Biochemist: The target is the damage-inducible protein DinB from Alphaproteobacteria: MISAEYCRLMARYNTWQNASLVTAADGLTNVDRWKDRGAFFQSIAATLNHIYWADALMLQRLKGNERPEETIKHSLTSPSDWDDFKTLRLQRNEEIEEWAARLLDADLNGIVVWYPGDGSTRIEKPKALCAIQLFNHQTHHRGQVHAMLTAAGAEPEPTDLSMLP

The starting binder is this nanobody, numbered sequentially along its chain: QVQLVETGGGSVQAGDSLTLSCAASERIEDFFKLGWYRQVPGKEREPVAALRVLSGRTNYADSVEGRFTISRDNAKNTMYLRMSSLKPEDTAVYYCAAAELVELDPLEYYWGQGTQVTVSS

Structure prediction before any mutation:
Amino acid sequence: MISAEYCRLMARYNTWQNASLVTAADGLTNVDRWKDRGAFFQSIAATLNHIYWADALMLQRLKGNERPEETIKHSLTSPSDWDDFKTLRLQRNEEIEEWAARLLDADLNGIVVWYPGDGSTRIEKPKALCAIQLFNHQTHHRGQVHAMLTAAGAEPEPTDLSMLP
Amino acid sequence: QVQLVETGGGSVQAGDSLTLSCAASERIEDFFKLGWYRQVPGKEREPVAALRVLSGRTNYADSVEGRFTISRDNAKNTMYLRMSSLKPEDTAVYYCAAAELVELDPLEYYWGQGTQVTVSS
């Protein structure tokens, strides 16, 4: 389905694109970052927070943690401080790159198991699919953030994967 | 498990007002979205009003815009639907709903049992 080299490429792309959106959002006021702009998760800041916590959760699943402490429940409101978010986002980017750097092709042949919500339902999916979803989910929501940023007058960098430095 | 209980339904005349209440077993400020839906026999359940918990943004179906108001009282763990200028076509079973994030993007909805509203011409 995919290779470890695919995961390393996409981890670098995600680091680049996350940095691009953070730099663009850094040029706004905190009021503008939290303004409800009608997106699914409402605001730039809430959507960025959601991506951060979703990354945390999905990465734990990929590492074999069936019941991670990380949760999506408070993702839209936490962190509330922009400097804290920037630090956390950078750390998460590094964790994803470190995970991808250690990945072997054989590691992608397995399954991922988790128990969402109240823990009563067991979900089992191919690990390669879950690795694709980590990157696909980020790109999907970054598209929402990119749209809100450009509507606010900010100027993110180009998004084409072929332009990855 | 989240429980939602509607009250305040009944029979009224066209032009009347009615307020529905929905009591929650958990803190309503912890949800992503609160809402009211309605179902006419033989049709799919349709959205009527929604409130985004973080921002307070509200949305209404076109057919009720300007006549219905969703609101909440966090201290009472209760949401409301104030319905004014009621029309016979507002006759339906009304359900309250609350939604939370339990997976990445999918919301999990919790529903009340429904309360009948009947509007006579």

Structural biologist: All the structures and outcomes here are computed predictions, not measurements.

Biochemist: The first trial is L104→Y + D105→N, in the binder's CDR3. What happens?

Structural biologist: It is a poorer predicted binder than the starting design, our reference for now. L104 lies against the target's A54, M58 and H137, while D105 hydrogen-bonds to its H50, H137 and H141. The variant cannot be placed reliably, so added bulk and lost charge are only possible explanations.

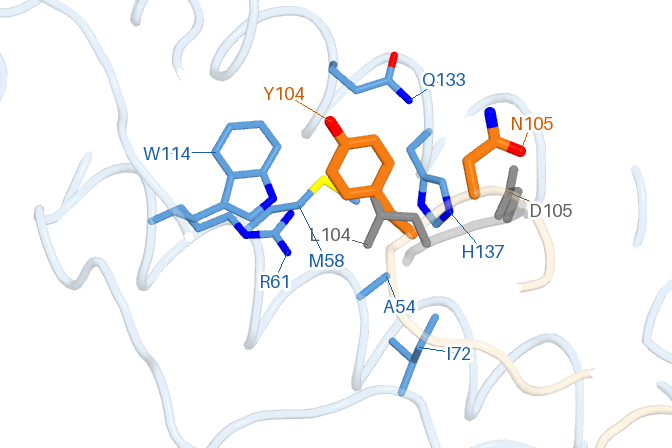
L104→Y + D105→N near the target's M58 and H137, with old side chains gray, new ones orange and target residues blue. Dashes in these pictures mark polar contacts in a single prediction; the text goes by what most predictions agree on, which may be fewer bonds.

Biochemist: What about E103→D + L104→R?

Structural biologist: The modelled interface deteriorates. In the reference, E103 forms a salt bridge with the target's R61 and a hydrogen bond with its W114. The variant's position is uncertain, though a charged arginine may ill suit leucine's largely nonpolar site.

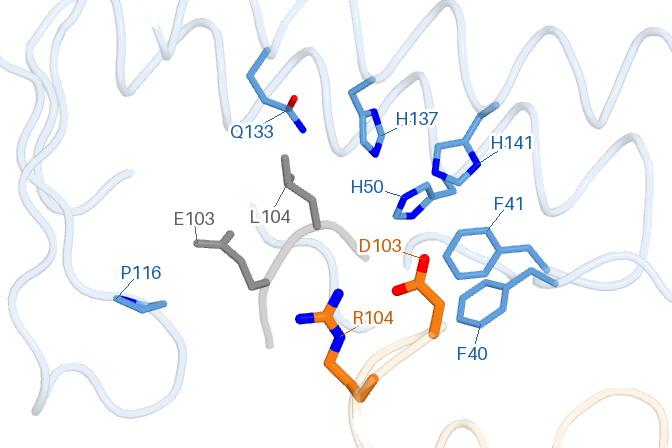
E103→D + L104→R laid onto the reference pose, near the target's H50, P116 and H137.

Biochemist: And L54→Y + S55→N, in CDR2?

Structural biologist: That is expected to be a weaker binder. The binder's L54 rests on the target's Q42, and S55 hydrogen-bonds to both D36 and Q42. Larger side chains might crowd this spot, but there is no dependable pose to check.

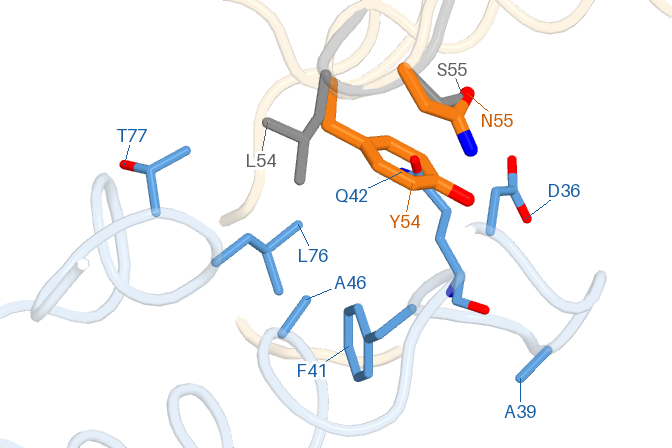
L54→Y + S55→N laid onto the reference pose, near the target's D36 and Q42.

Biochemist: How does D30→L + D105→Y fare?

Structural biologist: It is a poorer predicted binder, again without a trustworthy placement. D30, in CDR1, only grazes the target's K73. I suspect the loss of D105's bonds to the histidines matters more, but the replacements aren't separated.

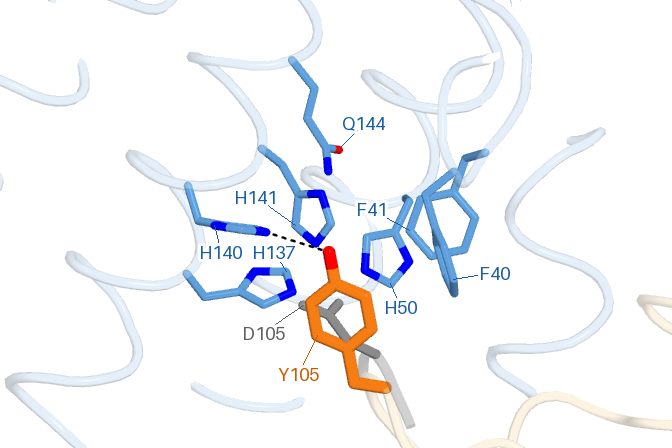
D105→Y near the target's H50, H137 and H141.

Biochemist: What comes of R52→W + E103→D?

Structural biologist: The modelled interface improves greatly, and this becomes the reference. In CDR2, R52's hydrogen bond to the backbone of the target's F40 gives way to tryptophan lying against Q42. D103 keeps the bonds to R61 and W114 and also nestles against W114 and P116. The binder's V102 gains a backbone hydrogen bond with the target's G117, and its L107 meets F40. The shorter acid may draw CDR3 closer, though either replacement could be responsible.

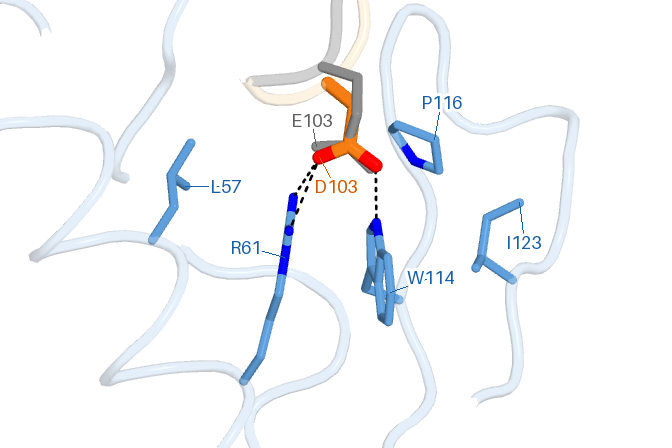
E103→D beside the target's R61, W114 and P116.

Biochemist: With those carried forward, what does E100→L + L101→F do in CDR3?

Structural biologist: It is expected to be a much weaker binder. E100 just brushes the target's K73, and leucine makes no lasting contact. F101 keeps leucine's contacts with F41 and I72 and adds H50 and L76. However, the binder's L104 loses H137, and D105 loses its bonds to H50 and H137. The ring may be displacing the loop from the histidines.

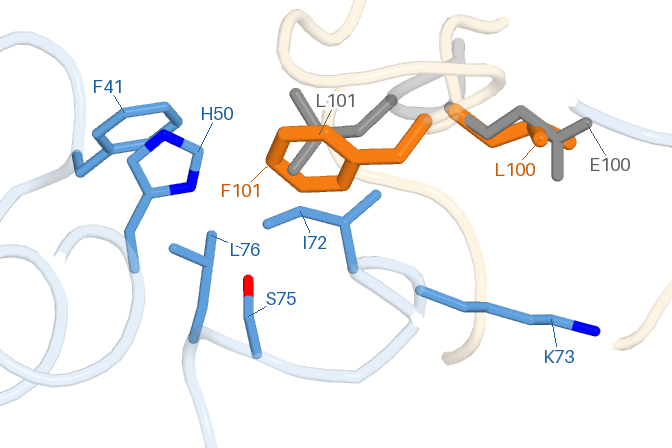
E100→L + L101→F near the target's F41, H50, I72 and K73.

Biochemist: Next is R57→M + L104→M.

Structural biologist: The modelled interface deteriorates sharply. The binder's R57, in CDR2, has a salt bridge with the target's D36, which neutral methionine hardly reaches. M104 keeps leucine's contacts and adds the target's L57, and the binder's L54 gains L76. But V102's bond to G117 goes, as do D105's to H50 and H137. Extra nonpolar contact apparently fails to repay those polar losses.

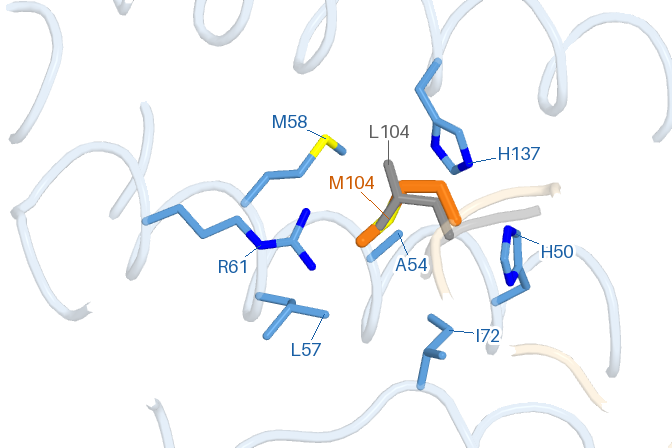
L104→M among the target's A54, L57, M58 and H137.

Biochemist: What about F32→S + D103→A?

Structural biologist: That is a far poorer predicted binder, with no reliable pose. F32, in CDR1, sits against the target's F40, F41 and L76. Serine offers little to that hydrophobic patch, and alanine cannot reproduce D103's bonds to R61 and W114. Either loss could be costly.

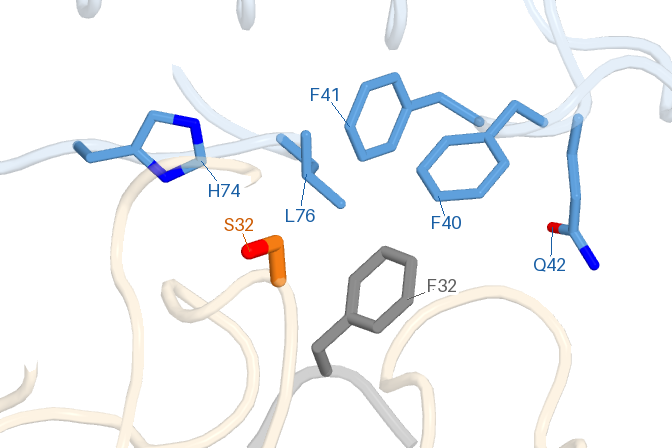
F32→S near the target's F40, F41 and L76.

Biochemist: And F32→N + W52→V?

Structural biologist: This is expected to be a much weaker binder, and its placement is also uncertain. The binder loses the ring covering the target's F40, F41 and L76, along with the one against Q42. Broad aromatic surfaces plausibly help here, but I can't apportion the effect.

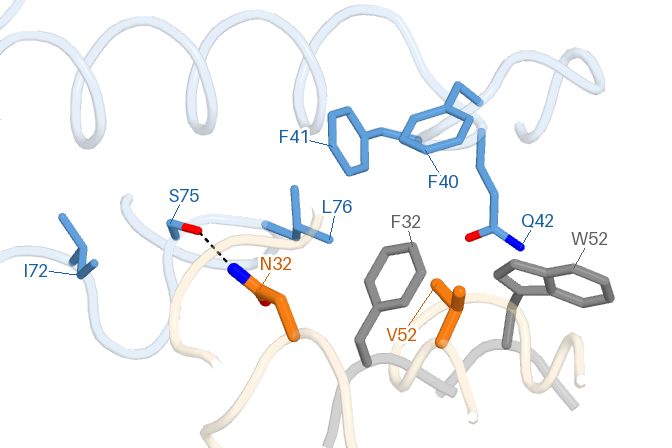
F32→N + W52→V near the target's F41, Q42 and L76.

Biochemist: How does L101→I + L104→P compare?

Structural biologist: The modelled interface is about as good as before, and the reference stays. I101 adds the target's L76 to F41 and I72. P104 gives up A54 but retains M58 and H137, and its backbone hydrogen-bonds to H50. The binder's F32 loses F40, and V102 loses its bond to G117. Gains and losses may cancel, with D105's bonds left intact.

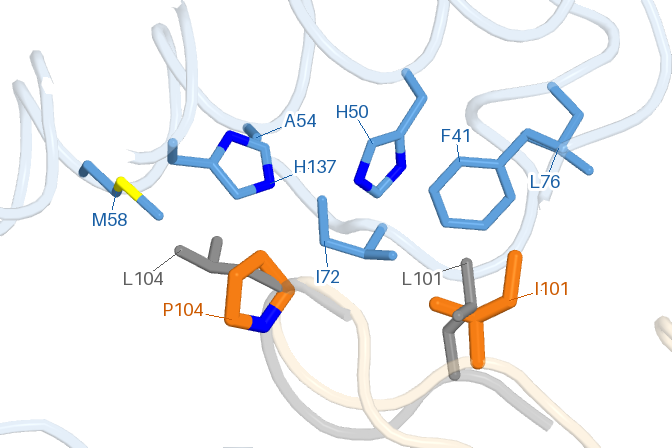
L101→I + L104→P near the target's F41, H50, M58 and L76.

Biochemist: What happens with R57→T + L104→Y?

Structural biologist: It is a much poorer predicted binder. T57 hydrogen-bonds to the target's D36 but cannot form a salt bridge. Y104 touches the same residues as leucine, while the binder's L101 gains L76 and L107 loses F40. As with methionine at binder position 57, the missing charge is a suspect, though position 104 changes both times.

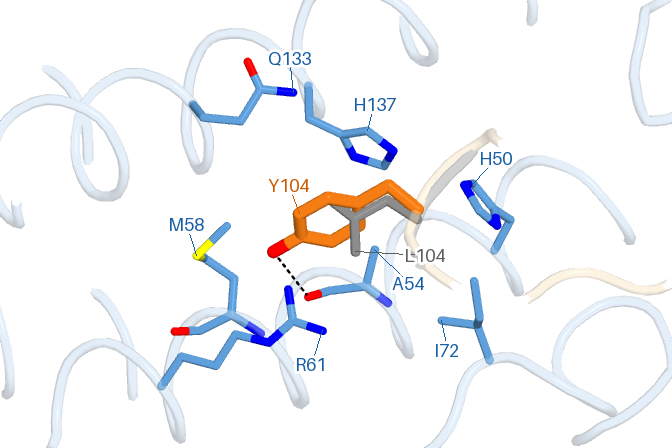
L104→Y beside the target's A54, M58 and H137.

Biochemist: And D30→A + E100→A?

Structural biologist: The modelled interface deteriorates markedly. D30 rests on the target's H74 in this reference, whereas alanine only skims K73. E100's faint contact with K73 disappears, and the binder's F32 loses F40. These small changes hardly explain so large an effect. Perhaps the acids provide longer-range attraction to the lysine.

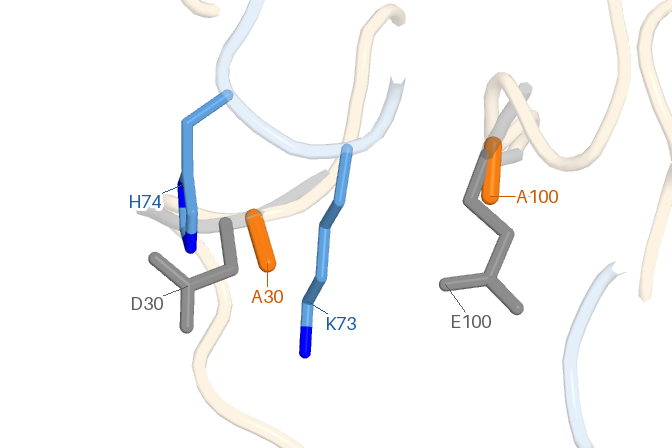
D30→A + E100→A near the target's K73 and H74.

Biochemist: What does S55→G + L104→T do?

Structural biologist: It is expected to be a far weaker binder. Glycine loses serine's hydrogen bonds to the target's D36 and Q42. T104 keeps leucine's contacts and adds backbone bonds to H50 and H137, and the binder's L101 gains L76. Yet D105 loses all its hydrogen bonds to the histidines. Both CDR2 and CDR3 thus give up polar anchors, which probably outweighs the gains.

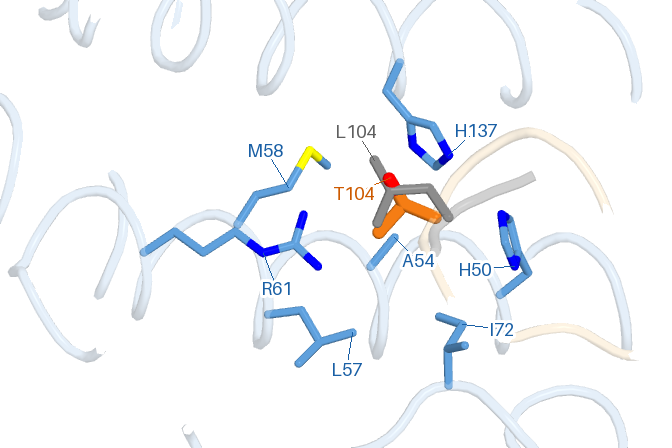
L104→T among the target's H50, A54, M58 and H137.

Biochemist: Then L54→N + D103→F?

Structural biologist: The modelled interface deteriorates greatly. F103 lies against the target's A54, L57, M58 and H137, with a backbone bond to R61, but the salt bridge and the W114 and P116 contacts are gone. The binder's L54 makes only glancing contacts, while N54 settles on L76. Elsewhere, D30 gains a bond to H74 and L101 reaches L76, but S55 lets go of D36 and F32 of F40. Hydrophobic bulk seems a poor substitute for the acid at 103.

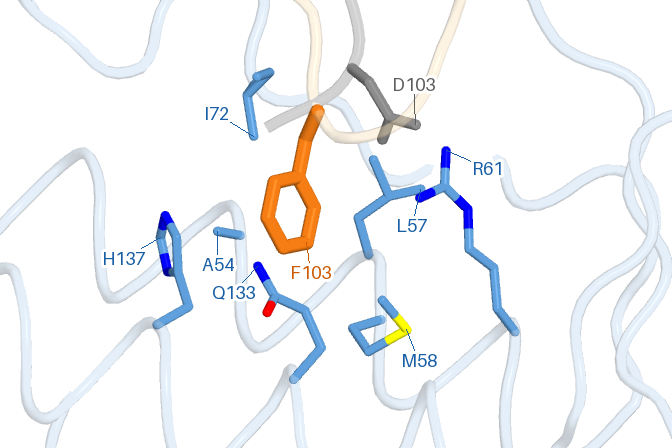
D103→F near the target's A54, L57, M58 and R61.

Biochemist: What about L101→I + P106→E?

Structural biologist: It is a better predicted binder and becomes the reference. I101 again adds the target's L76 to F41 and I72, and the binder's L104 gains a backbone hydrogen bond to H50. Neither proline nor glutamate at 106 holds a contact with the target, so any effect there may come through CDR3's flexibility or charge. Isoleucine is never tried alone, so the credit belongs to the pair.

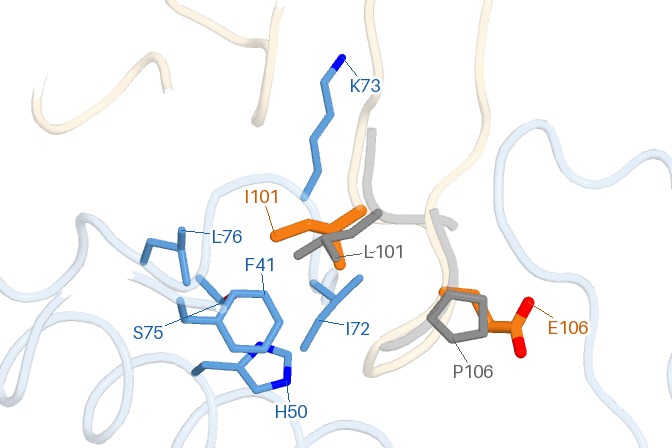
L101→I + P106→E near the target's F41, I72 and L76.

Biochemist: From that reference, how does S55→T + L104→H fare?

Structural biologist: It is expected to be a much weaker binder. T55 still hydrogen-bonds to the target's D36 but merely leans on Q42. H104 keeps M58 and H137, losing A54 and the backbone bond to H50. The binder's L54 also loses T77, V102 loses its G117 bond, and D105 loses F41. The extra methyl and the polar ring may each disturb a close fit.

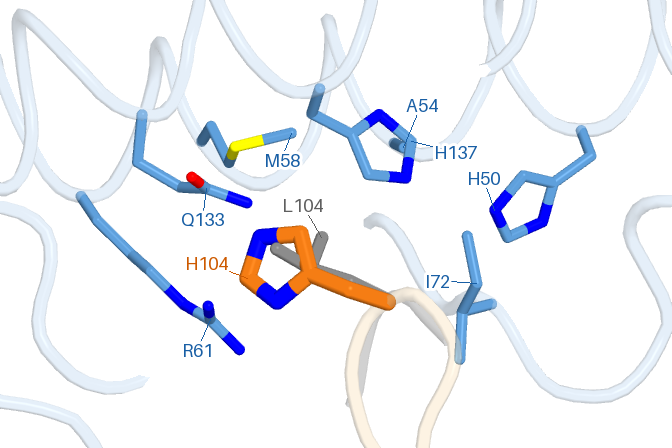
L104→H near the target's H50, A54, M58 and H137.

Biochemist: And L104→V + D105→G?

Structural biologist: The modelled interface deteriorates. V104 preserves leucine's contacts and adds a backbone bond to the target's H137. Glycine has no persistent contact, whereas D105 touches F41 and hydrogen-bonds to H50, H137 and H141. That makes the missing aspartate the likelier cause.

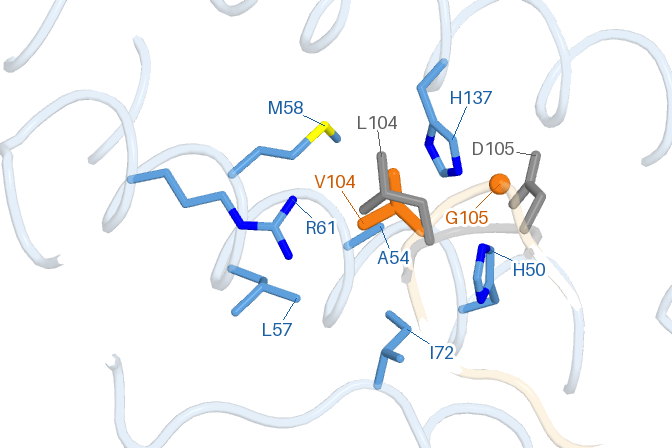
L104→V + D105→G near the target's H50, M58 and H137.

Biochemist: What comes of I101→V + D105→Y?

Structural biologist: It is a far poorer predicted binder. The shorter V101 loses the target's L76. Y105 lies against F40, H140 and H141 and hydrogen-bonds to H140 and Q144, abandoning aspartate's bonds. The binder's L104 gains Q133, but V102 loses its G117 bond. Tyrosine is probably too large to sit among the histidines as aspartate does.

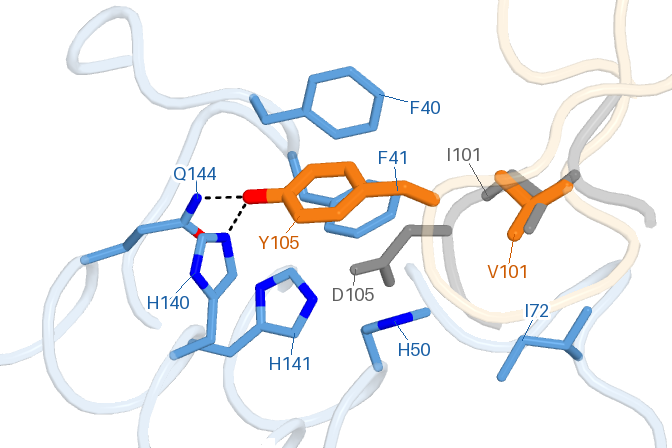
I101→V + D105→Y near the target's F41, H50, H140 and Q144.

Biochemist: Which design is best overall?

Structural biologist: The one carrying R52→W + L101→I + E103→D + P106→E. It is expected to be a much stronger binder than the starting design, and its interface is modelled with confidence.

Its sequence is: QVQLVETGGGSVQAGDSLTLSCAASERIEDFFKLGWYRQVPGKEREPVAALWVLSGRTNYADSVEGRFTISRDNAKNTMYLRMSSLKPEDTAVYYCAAAEIVDLDELEYYWGQGTQVTVSS

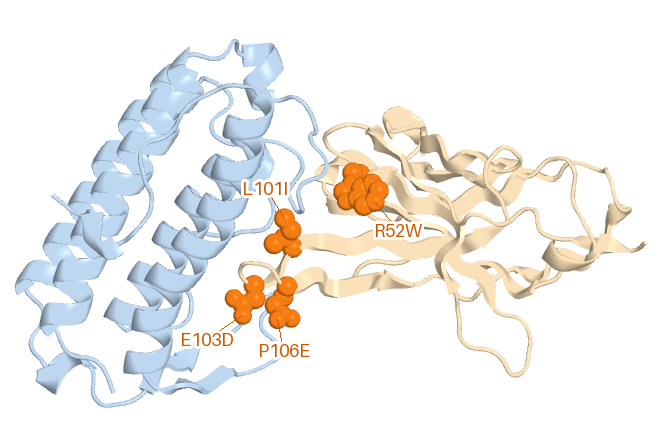
The whole final complex, with the target pale blue, the binder pale orange and the side chains that differ from the start as orange spheres.

Biochemist: So what does this target want from a binder?

Structural biologist: The predictions favor a closely fitted CDR3, although paired replacements leave individual contributions uncertain. That means aspartate at 105 for the target's H50, H137 and H141, and aspartate at 103 for its R61 and W114. Between them, leucine at 104 suits the target's A54 and M58, with proline tolerated alongside I101. Isoleucine at 101 covers the target's F41, I72 and L76, while the backbone of the binder's V102 pairs with G117.

In the other loops, they favor an aromatic F32 on the target's F41 and L76, and a broad W52 against Q42. A small hydroxyl at 55 serves the target's D36 and Q42, and a positive charge at 57 complements D36. Acids belong near the target's K73 and H74: in the final model, the binder's E26 and E100 form salt bridges with K73, and D30 rests on H74.

The predictions argue against removing those charges, shrinking the aromatics, or putting rings as large as phenylalanine or tyrosine at binder positions 101, 103, 104 or 105. New contacts seldom seem to pay when they cost the existing hydrogen bonds and salt bridges.